# Designing a nanobody against ribosomal protein bL21

A strand glutamate, ringed by hydrogen-bonding nanobody side chains, is the most distinctive residue of this site on bL21, a protein of the bacterial large ribosomal subunit. All structures and binding effects here are computed and would need testing in the laboratory.

Target sequence: MYAIIRDRGMQYRVEPGQVLTIDLISAEPGSQIELGEVLLVGDAEQVKVGSPLVEGAVVRAEVLGEQKGDKIVVFRYRNKTRYRRRTGHRQRYTKIRISEIVA

Starting nanobody: QVQLQESGGGLVQAGGSLRLSCAASGRTGSIYSMGWFRQAPGKEREFVTAISWRTGSTNYADSVKGRFTISRDNAKNTAYLQMNSLKPEDTAVYYCAGAPLYGATSPRNYKYWGQGTQVTVSS

Predicted structure:
């Protein structure tokens, strides 16, 4: 069984046992969360498509911890001096393990 | 779009009880869980409790476990907070909040907010 979920504007295809990275949430490692924006649930026999959400569907997950993304560099350019300035940034994420898809 | 309206706040003596209500209206389909936060003067808004609309799962801050009970009425799109054995430390503005997931405890993960209702517990 798999689902397509939406979380804060991003879509993910998920299966039980899968580890994935989502935008940071405030939850302790080891705690349980529920992701309620389920767009589709499918298996080998059937597909349920939401309008826009599959009614009654939920994805349960365990929080594994925080993860930082890759460092990105922002360049700035000044006309009169041809000066370049670099600024580093790392996006923060939450790592989760999918425990259950309830349809 | 989505509006949350708290009611039921007031003044009560220590050891007393109050029941807060939070009615959701508008496009409520984007609310997966409802929770309560509170803010005392000079302090940050803190998590009190939340309930999953879908599963009925509940979570409570340690400071209120055994005294507060969250519930909901799906037909009325209303969450309730029964507050028993109230203490002066429970004095705060109580805010209802809604989120598209369940399990988060920071105000930053809640998208919709009510205006707040004052709860004052006198000794």
């Amino acid at each position: 069984m798999y689902a397509i979920i939406r979380d804060r504007g991003m879509q993910y295809r998920v299966e039980p046992g899968q580890v994935l990275t989502i935008d940071l949430i405030s939850a302790e490692p080891g705690s349980q969360i529920e992701l309620g924006e389920v767009l589709l649930v499918g298996d080998a026999e059937q597909v349920k498509v939401g309008s826009p959400l599959v009614e009654g569907a939920v994805v349960r997950a365990e929080v594994l911890g925080e993860q930082k993304g890759d460092k990105i560099v922002v360049f700035r350019y000044r006309n009169k001096t041809r000066y370049r300035r670099r600024t580093g940034h790392r996006q923060r994420y939450t790592k989760i393990r999918i425990s259950e898809i309830v349809a | 779009q989505v509006q949350l309206q708290e009611s039921g706040g007031g003044l009560v003596q220590a050891g007393g009880s109050l029941r807060l209500s939070c009615a959701a209206s508008g496009r409520t389909g984007s609310i997966y869980s409802m929770g309560w936060f509170r803010q005392a003067p000079g302090k940050e808004r803190e998590f009190v409790t939340a309930i999953s609309w879908r599963t009925g799962s509940t979570n409570y801050a340690d400071s209120v476990k055994g005294r507060f009970t969250i519930s909901r009425d799906n037909a009325k799109n209303t969450a309730y907070l029964q507050m028993n054995s109230l203490k002066p430390e429970d004095t705060a503005v109580y805010y209802c909040a809604g989120a598209p997931l369940y399990g988060a405890t920071s105000p930053r993960n809640y998208k919709y907010w009510g205006q707040g209702t004052q709860v004052t517990v006198s000794s």

Numbering is sequential along each chain, with no antibody scheme. The glutamate is the target's Glu34, which accepts hydrogen bonds from the binder's Tyr32 (CDR1) and Ser52, Thr55 and Ser57 (CDR2). CDR3 reaches the target's Ile25, Ser26, Glu34 and Glu37. Every mutation is made in the binder, starting from the running best.

## 1. Asn109→Asp

Problem: How is predicted binding affected by Asn109→Asp in CDR3?

Solution: Positively, and this variant becomes the running best. Like asparagine, aspartate packs against the target's Ile25 and hydrogen-bonds to the side chain and backbone of Ser26. These unchanged contacts do not explain the gain.

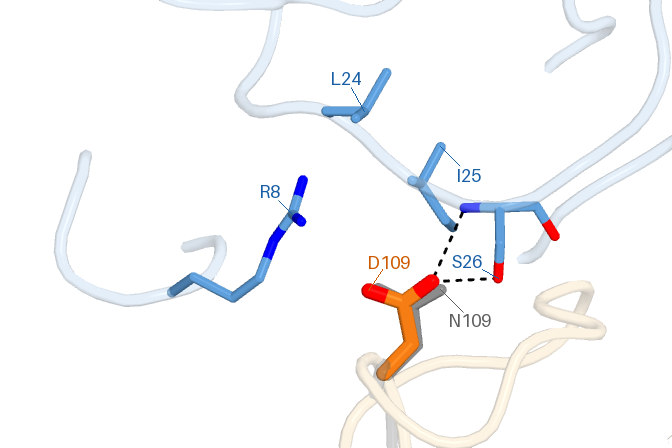
Asn109→Asp near target Arg8, Ile25 and Ser26, with the old side chain gray, the new one orange and target residues blue. Dashes in these pictures mark polar contacts in a single prediction; the text counts only contacts that most of the models share.

## 2. Leu101→Trp

Problem: Is the Leu101→Trp variant predicted to bind more tightly than the running best?

Solution: No, far less tightly. Leucine in CDR3 rests against the target's Ile25, whereas the tryptophan variant cannot be placed reliably. The rigid indole may be too bulky here.

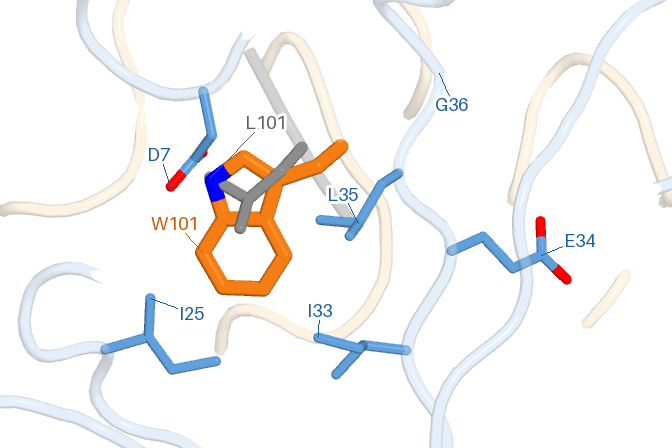
Leu101→Trp near target Ile25, Ile33 and Leu35.

## 3. Thr55→Asn

Problem: Is Thr55→Asn bad news for predicted binding?

Solution: Yes, binding suffers. Asparagine keeps the hydrogen bond to the target's Glu34 but loses threonine's packing against Glu34 and Val58. Threonine probably suits this spot by offering both a hydroxyl and a methyl group.

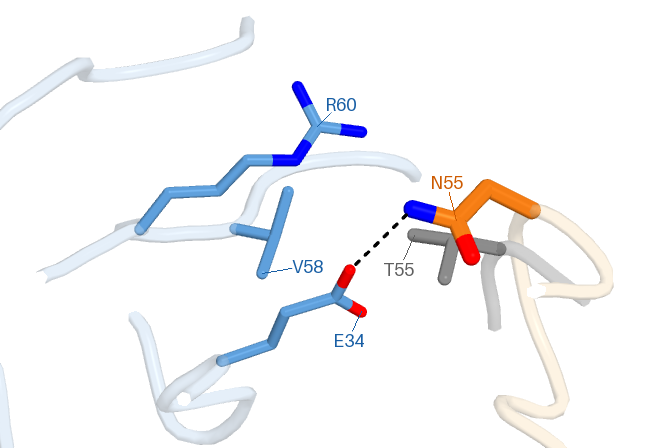
Thr55→Asn near target Glu34, Val58 and Arg60.

## 4. Gly103→Leu

Problem: Could Gly103→Leu in CDR3 weaken the interaction?

Solution: Yes, it is predicted to weaken it greatly. Glycine just grazes the target's Ser26, Ala27, Gln32 and Ile33. With leucine, no dependable binding pose emerges, suggesting little room for a side chain.

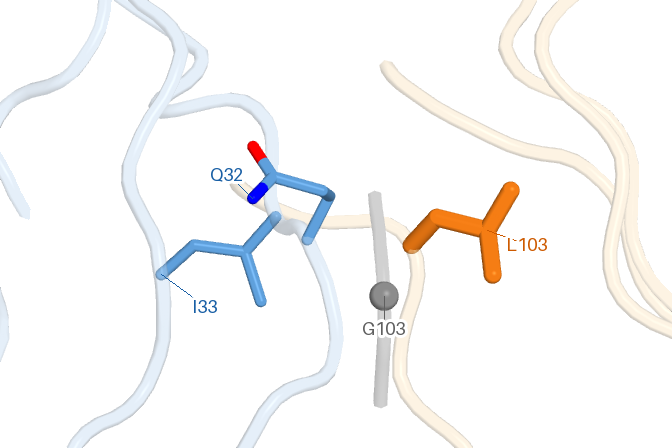
Gly103→Leu near target Gln32 and Ile33, with the variant overlaid on the earlier design's pose.

## 5. Ser106→Tyr

Problem: How does Ser106→Tyr in CDR3 affect computed binding?

Solution: Very negatively. The binder's backbone still hydrogen-bonds to the target's Ser26, and the ring adds packing there. The contacts leave this drop unexplained.

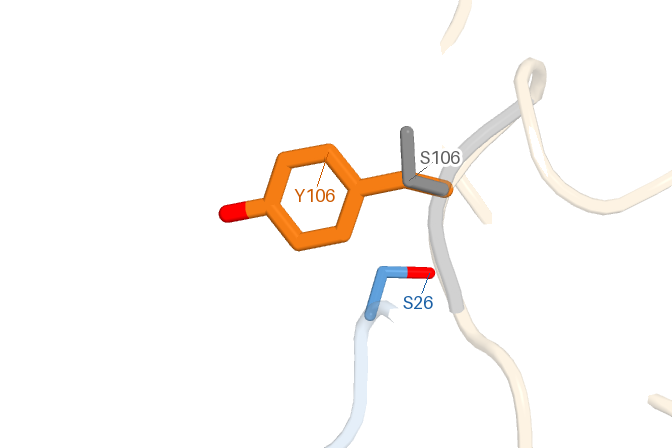
Ser106→Tyr beside target Ser26.

## 6. Tyr32→Lys + Ser57→Arg

Problem: Should Tyr32→Lys + Ser57→Arg bind more tightly than the running best?

Solution: No, predicted binding is far weaker. Both original residues hydrogen-bond to the target's Glu34, and tyrosine also packs against Glu34 and Gly36. The variant has no trustworthy pose. Positive charge apparently cannot replace that arrangement, though neither mutation can be blamed individually.

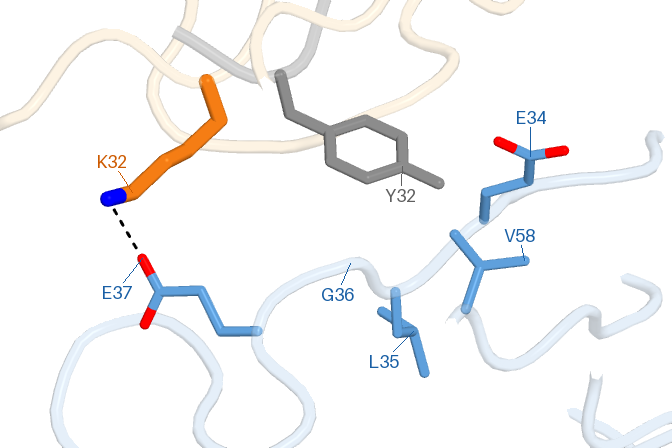
Tyr32→Lys near target Glu34, Gly36 and Val58.

## 7. Tyr102→Lys

Problem: Does Tyr102→Lys in CDR3 spell trouble for binding?

Solution: Yes, predicted binding suffers badly. Tyrosine pairs backbone to backbone with the target's Glu34 and packs against it. With lysine the placement becomes uncertain, perhaps because a flexible chain supports this pairing less well than a ring.

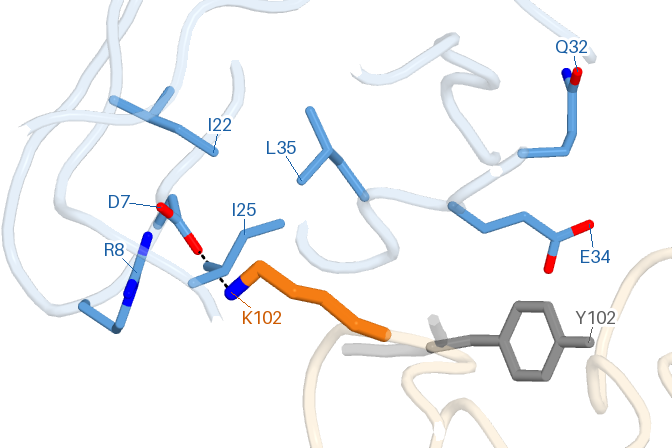
Tyr102→Lys near target Gln32, Glu34 and Leu35.

## 8. Pro100→Lys + Gly103→Arg

Problem: Could Pro100→Lys + Gly103→Arg in CDR3 weaken the interaction?

Solution: Yes, severely in the model. Proline only brushes the target's Gly36, glycine lies near Gln32 and Ile33, and replacing both leaves no reliable pose. Crowding at position 103 would fit variant 4, but the two effects are not separated.

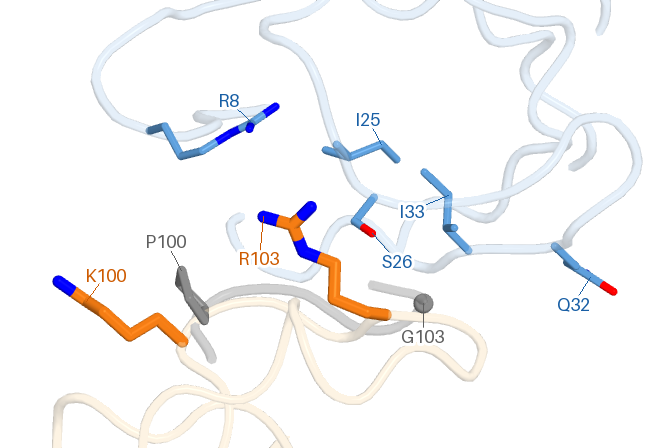
Pro100→Lys + Gly103→Arg near target Ile25, Ser26, Gln32 and Ile33.

## 9. Thr105→Ile

Problem: How is predicted binding affected by Thr105→Ile in CDR3?

Solution: It isn't, really, and threonine stays. Isoleucine trades the hydroxyl's hydrogen bond to the target's Ser26 for packing. The binder's backbone bonds to Ser26 survive and probably matter more.

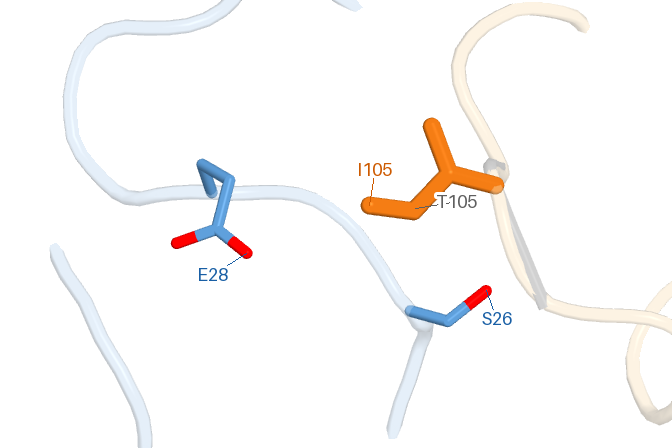
Thr105→Ile near target Ser26 and Glu28.

## 10. Pro100→Arg + Leu101→Met

Problem: Is Pro100→Arg + Leu101→Met expected to bind more tightly than the running best?

Solution: Yes, and both mutations are carried forward. Arginine forms a salt bridge with the target's Glu37, where proline offered no charge. Flexible methionine packs against the target's Ile33, whereas leucine met Ile25. Either mutation, or both, could supply the gain.

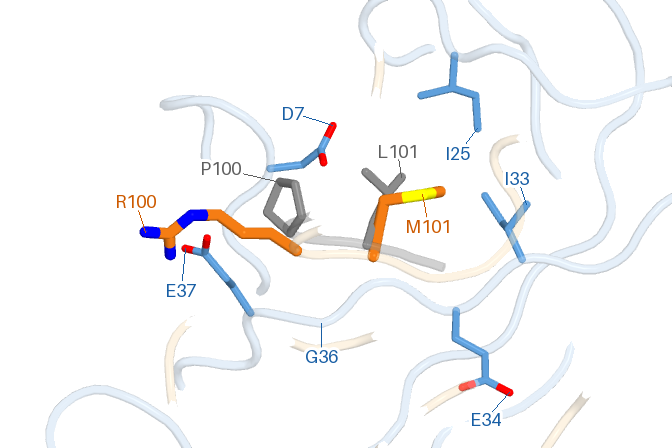
Pro100→Arg + Leu101→Met near target Ile25, Ile33 and Glu37.

## 11. Thr55→Arg + Ser106→Asn

Problem: Is Thr55→Arg + Ser106→Asn bad news for predicted binding?

Solution: Yes, binding suffers. Arginine keeps threonine's packing but loses the hydrogen bond to the target's Glu34 and approaches its like-charged Arg60. Asparagine retains the backbone bond to Ser26 and adds packing. Repulsion and the lost bond are plausible causes, although position 106 may contribute.

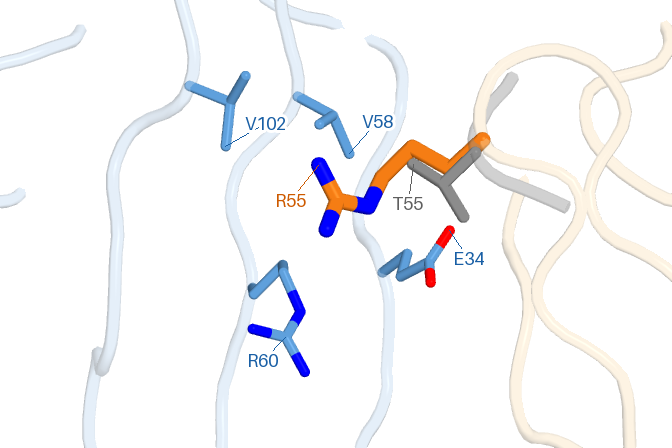
Thr55→Arg near target Glu34, Val58 and Arg60.

## 12. Asp109→Leu

Problem: Could Asp109→Leu weaken the interaction?

Solution: Yes, a large loss is predicted. Leucine packs against the target's Arg8 and Ile25 but cannot make aspartate's hydrogen bonds to Ser26. Those bonds seem to outweigh the packing.

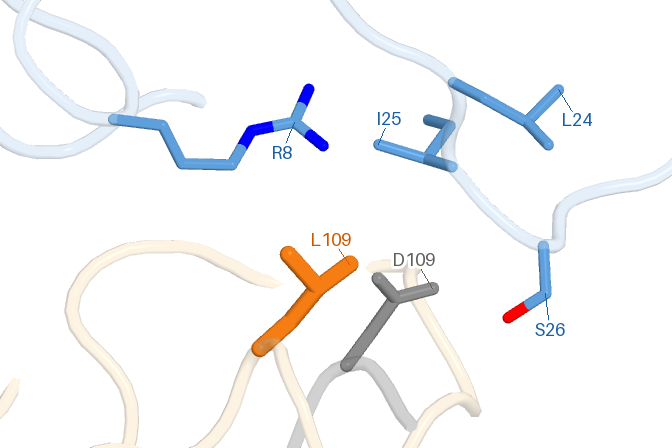
Asp109→Leu near target Arg8, Ile25 and Ser26.

## 13. Asp109→Asn

Problem: How does Asp109→Asn affect computed binding?

Solution: Hardly at all, and aspartate stays. Asparagine preserves the hydrogen bonds to the target's Ser26. Despite the gain in variant 1, this suggests that hydrogen bonding matters more here than charge.

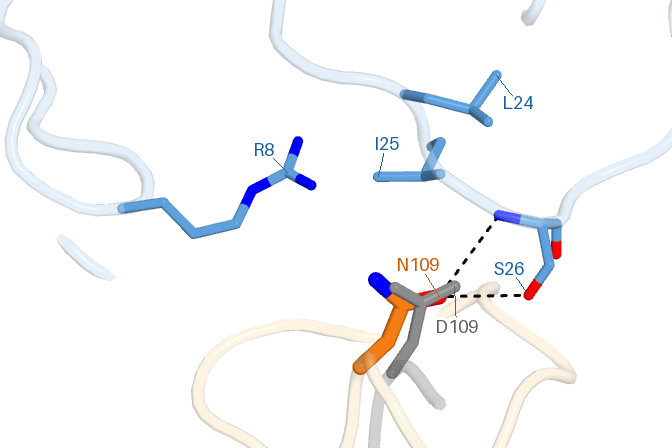
Asp109→Asn near target Arg8, Ile25 and Ser26.

## 14. Ala104→Ile

Problem: Is the Ala104→Ile variant predicted to bind more tightly than the running best?

Solution: Yes, and it becomes the running best. Alanine in CDR3 scarcely reaches the target's Ser26, while isoleucine packs against Ile25, probably burying more hydrophobic surface. The binder's Met101 also meets Ile25, and its Arg100 gains a backbone hydrogen bond with Gly36.

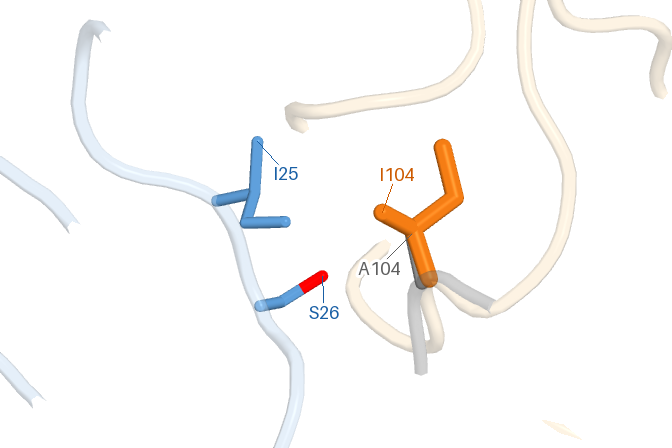
Ala104→Ile beside target Ile25 and Ser26.

## 15. Gly103→Ala

Problem: Does Gly103→Ala spell trouble for binding?

Solution: Yes, predicted binding falls sharply. The added methyl packs against the target's Ile33, but the binder's Thr55 loses its hydrogen bond and packing with Glu34. Even a methyl may shift the binder out of position.

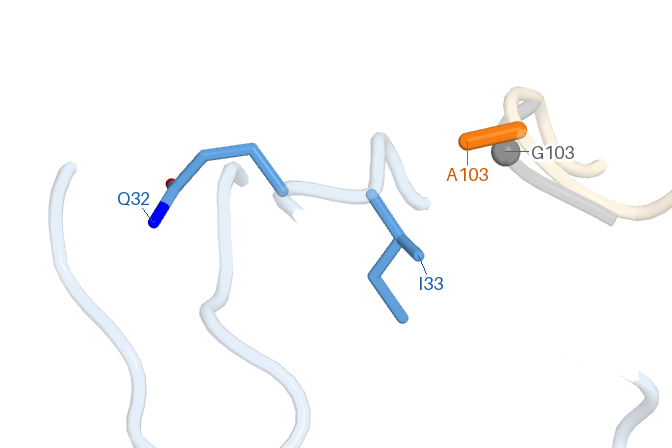
Gly103→Ala beside target Gln32 and Ile33.

## 16. Gly103→Ser

Problem: Could Gly103→Ser weaken the interaction?

Solution: Yes, greatly in the model. Serine hydrogen-bonds to the backbone of the target's Gln32 and packs against Ile33. However, the binder's Ser57 loses its bond to Glu34, and Thr55 loses its packing. Again, a local gain seems to disturb CDR2.

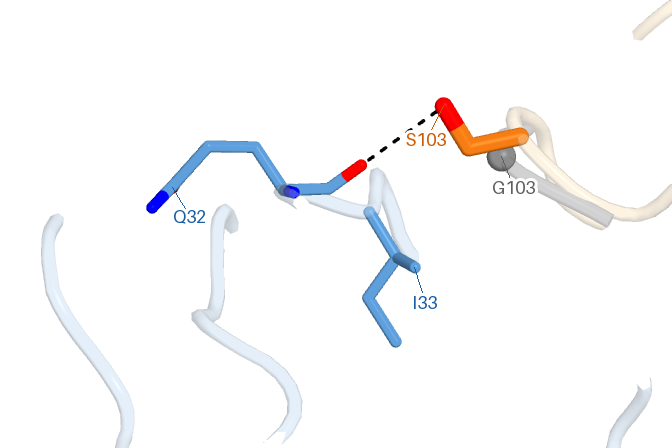
Gly103→Ser beside target Gln32 and Ile33.

## 17. Tyr102→His

Problem: How is predicted binding affected by Tyr102→His?

Solution: Barely, and tyrosine stays. Histidine keeps the backbone pairing and packing with the target's Glu34, although the binder's Ser57 loses its bond there. A smaller ring appears sufficient.

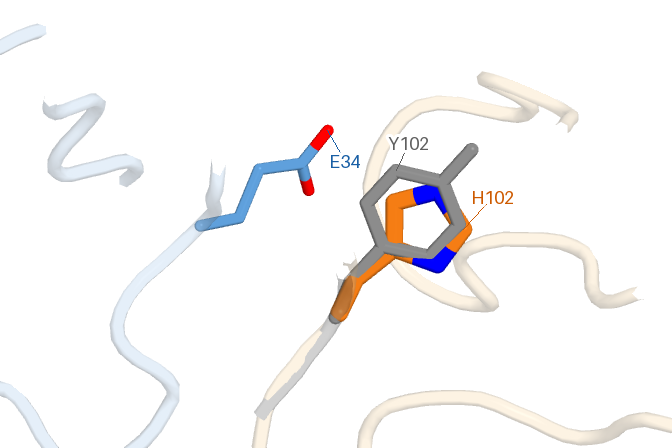
Tyr102→His beside target Glu34.

## What this target wants

The overall best is variant 14, carrying Pro100→Arg + Leu101→Met + Ala104→Ile + Asn109→Asp. It is predicted to bind far better than the starting nanobody, with a confidently modelled interface.

Final sequence: QVQLQESGGGLVQAGGSLRLSCAASGRTGSIYSMGWFRQAPGKEREFVTAISWRTGSTNYADSVKGRFTISRDNAKNTAYLQMNSLKPEDTAVYYCAGARMYGITSPRDYKYWGQGTQVTVSS

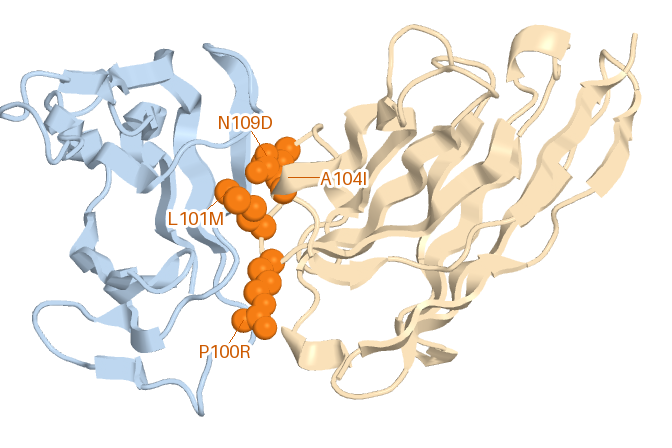
The final complex, with the target pale blue, the binder pale orange and side chains that differ from the start as orange spheres.

Around the target's Glu34, the predictions favor neutral hydrogen-bond donors at binder positions 32, 52, 55 and 57, with Thr55 also packing against the target's Val58. A ring at binder position 102 suits the backbone pairing with Glu34.

At the target's Ser26, they favor backbone bonds from binder positions 105 and 106, plus aspartate or asparagine at 109. The target's Ile25 suits hydrophobic isoleucine at 104. Methionine at 101 and arginine at 100, which reaches the target's Glu37, are favored as a pair.

The predictions argue against anything but glycine at binder position 103, tryptophan at 101, tyrosine at 106 and leucine at 109. They also discourage replacing the binder's Glu34 partners with lysine or arginine, however inviting the opposite charge looks.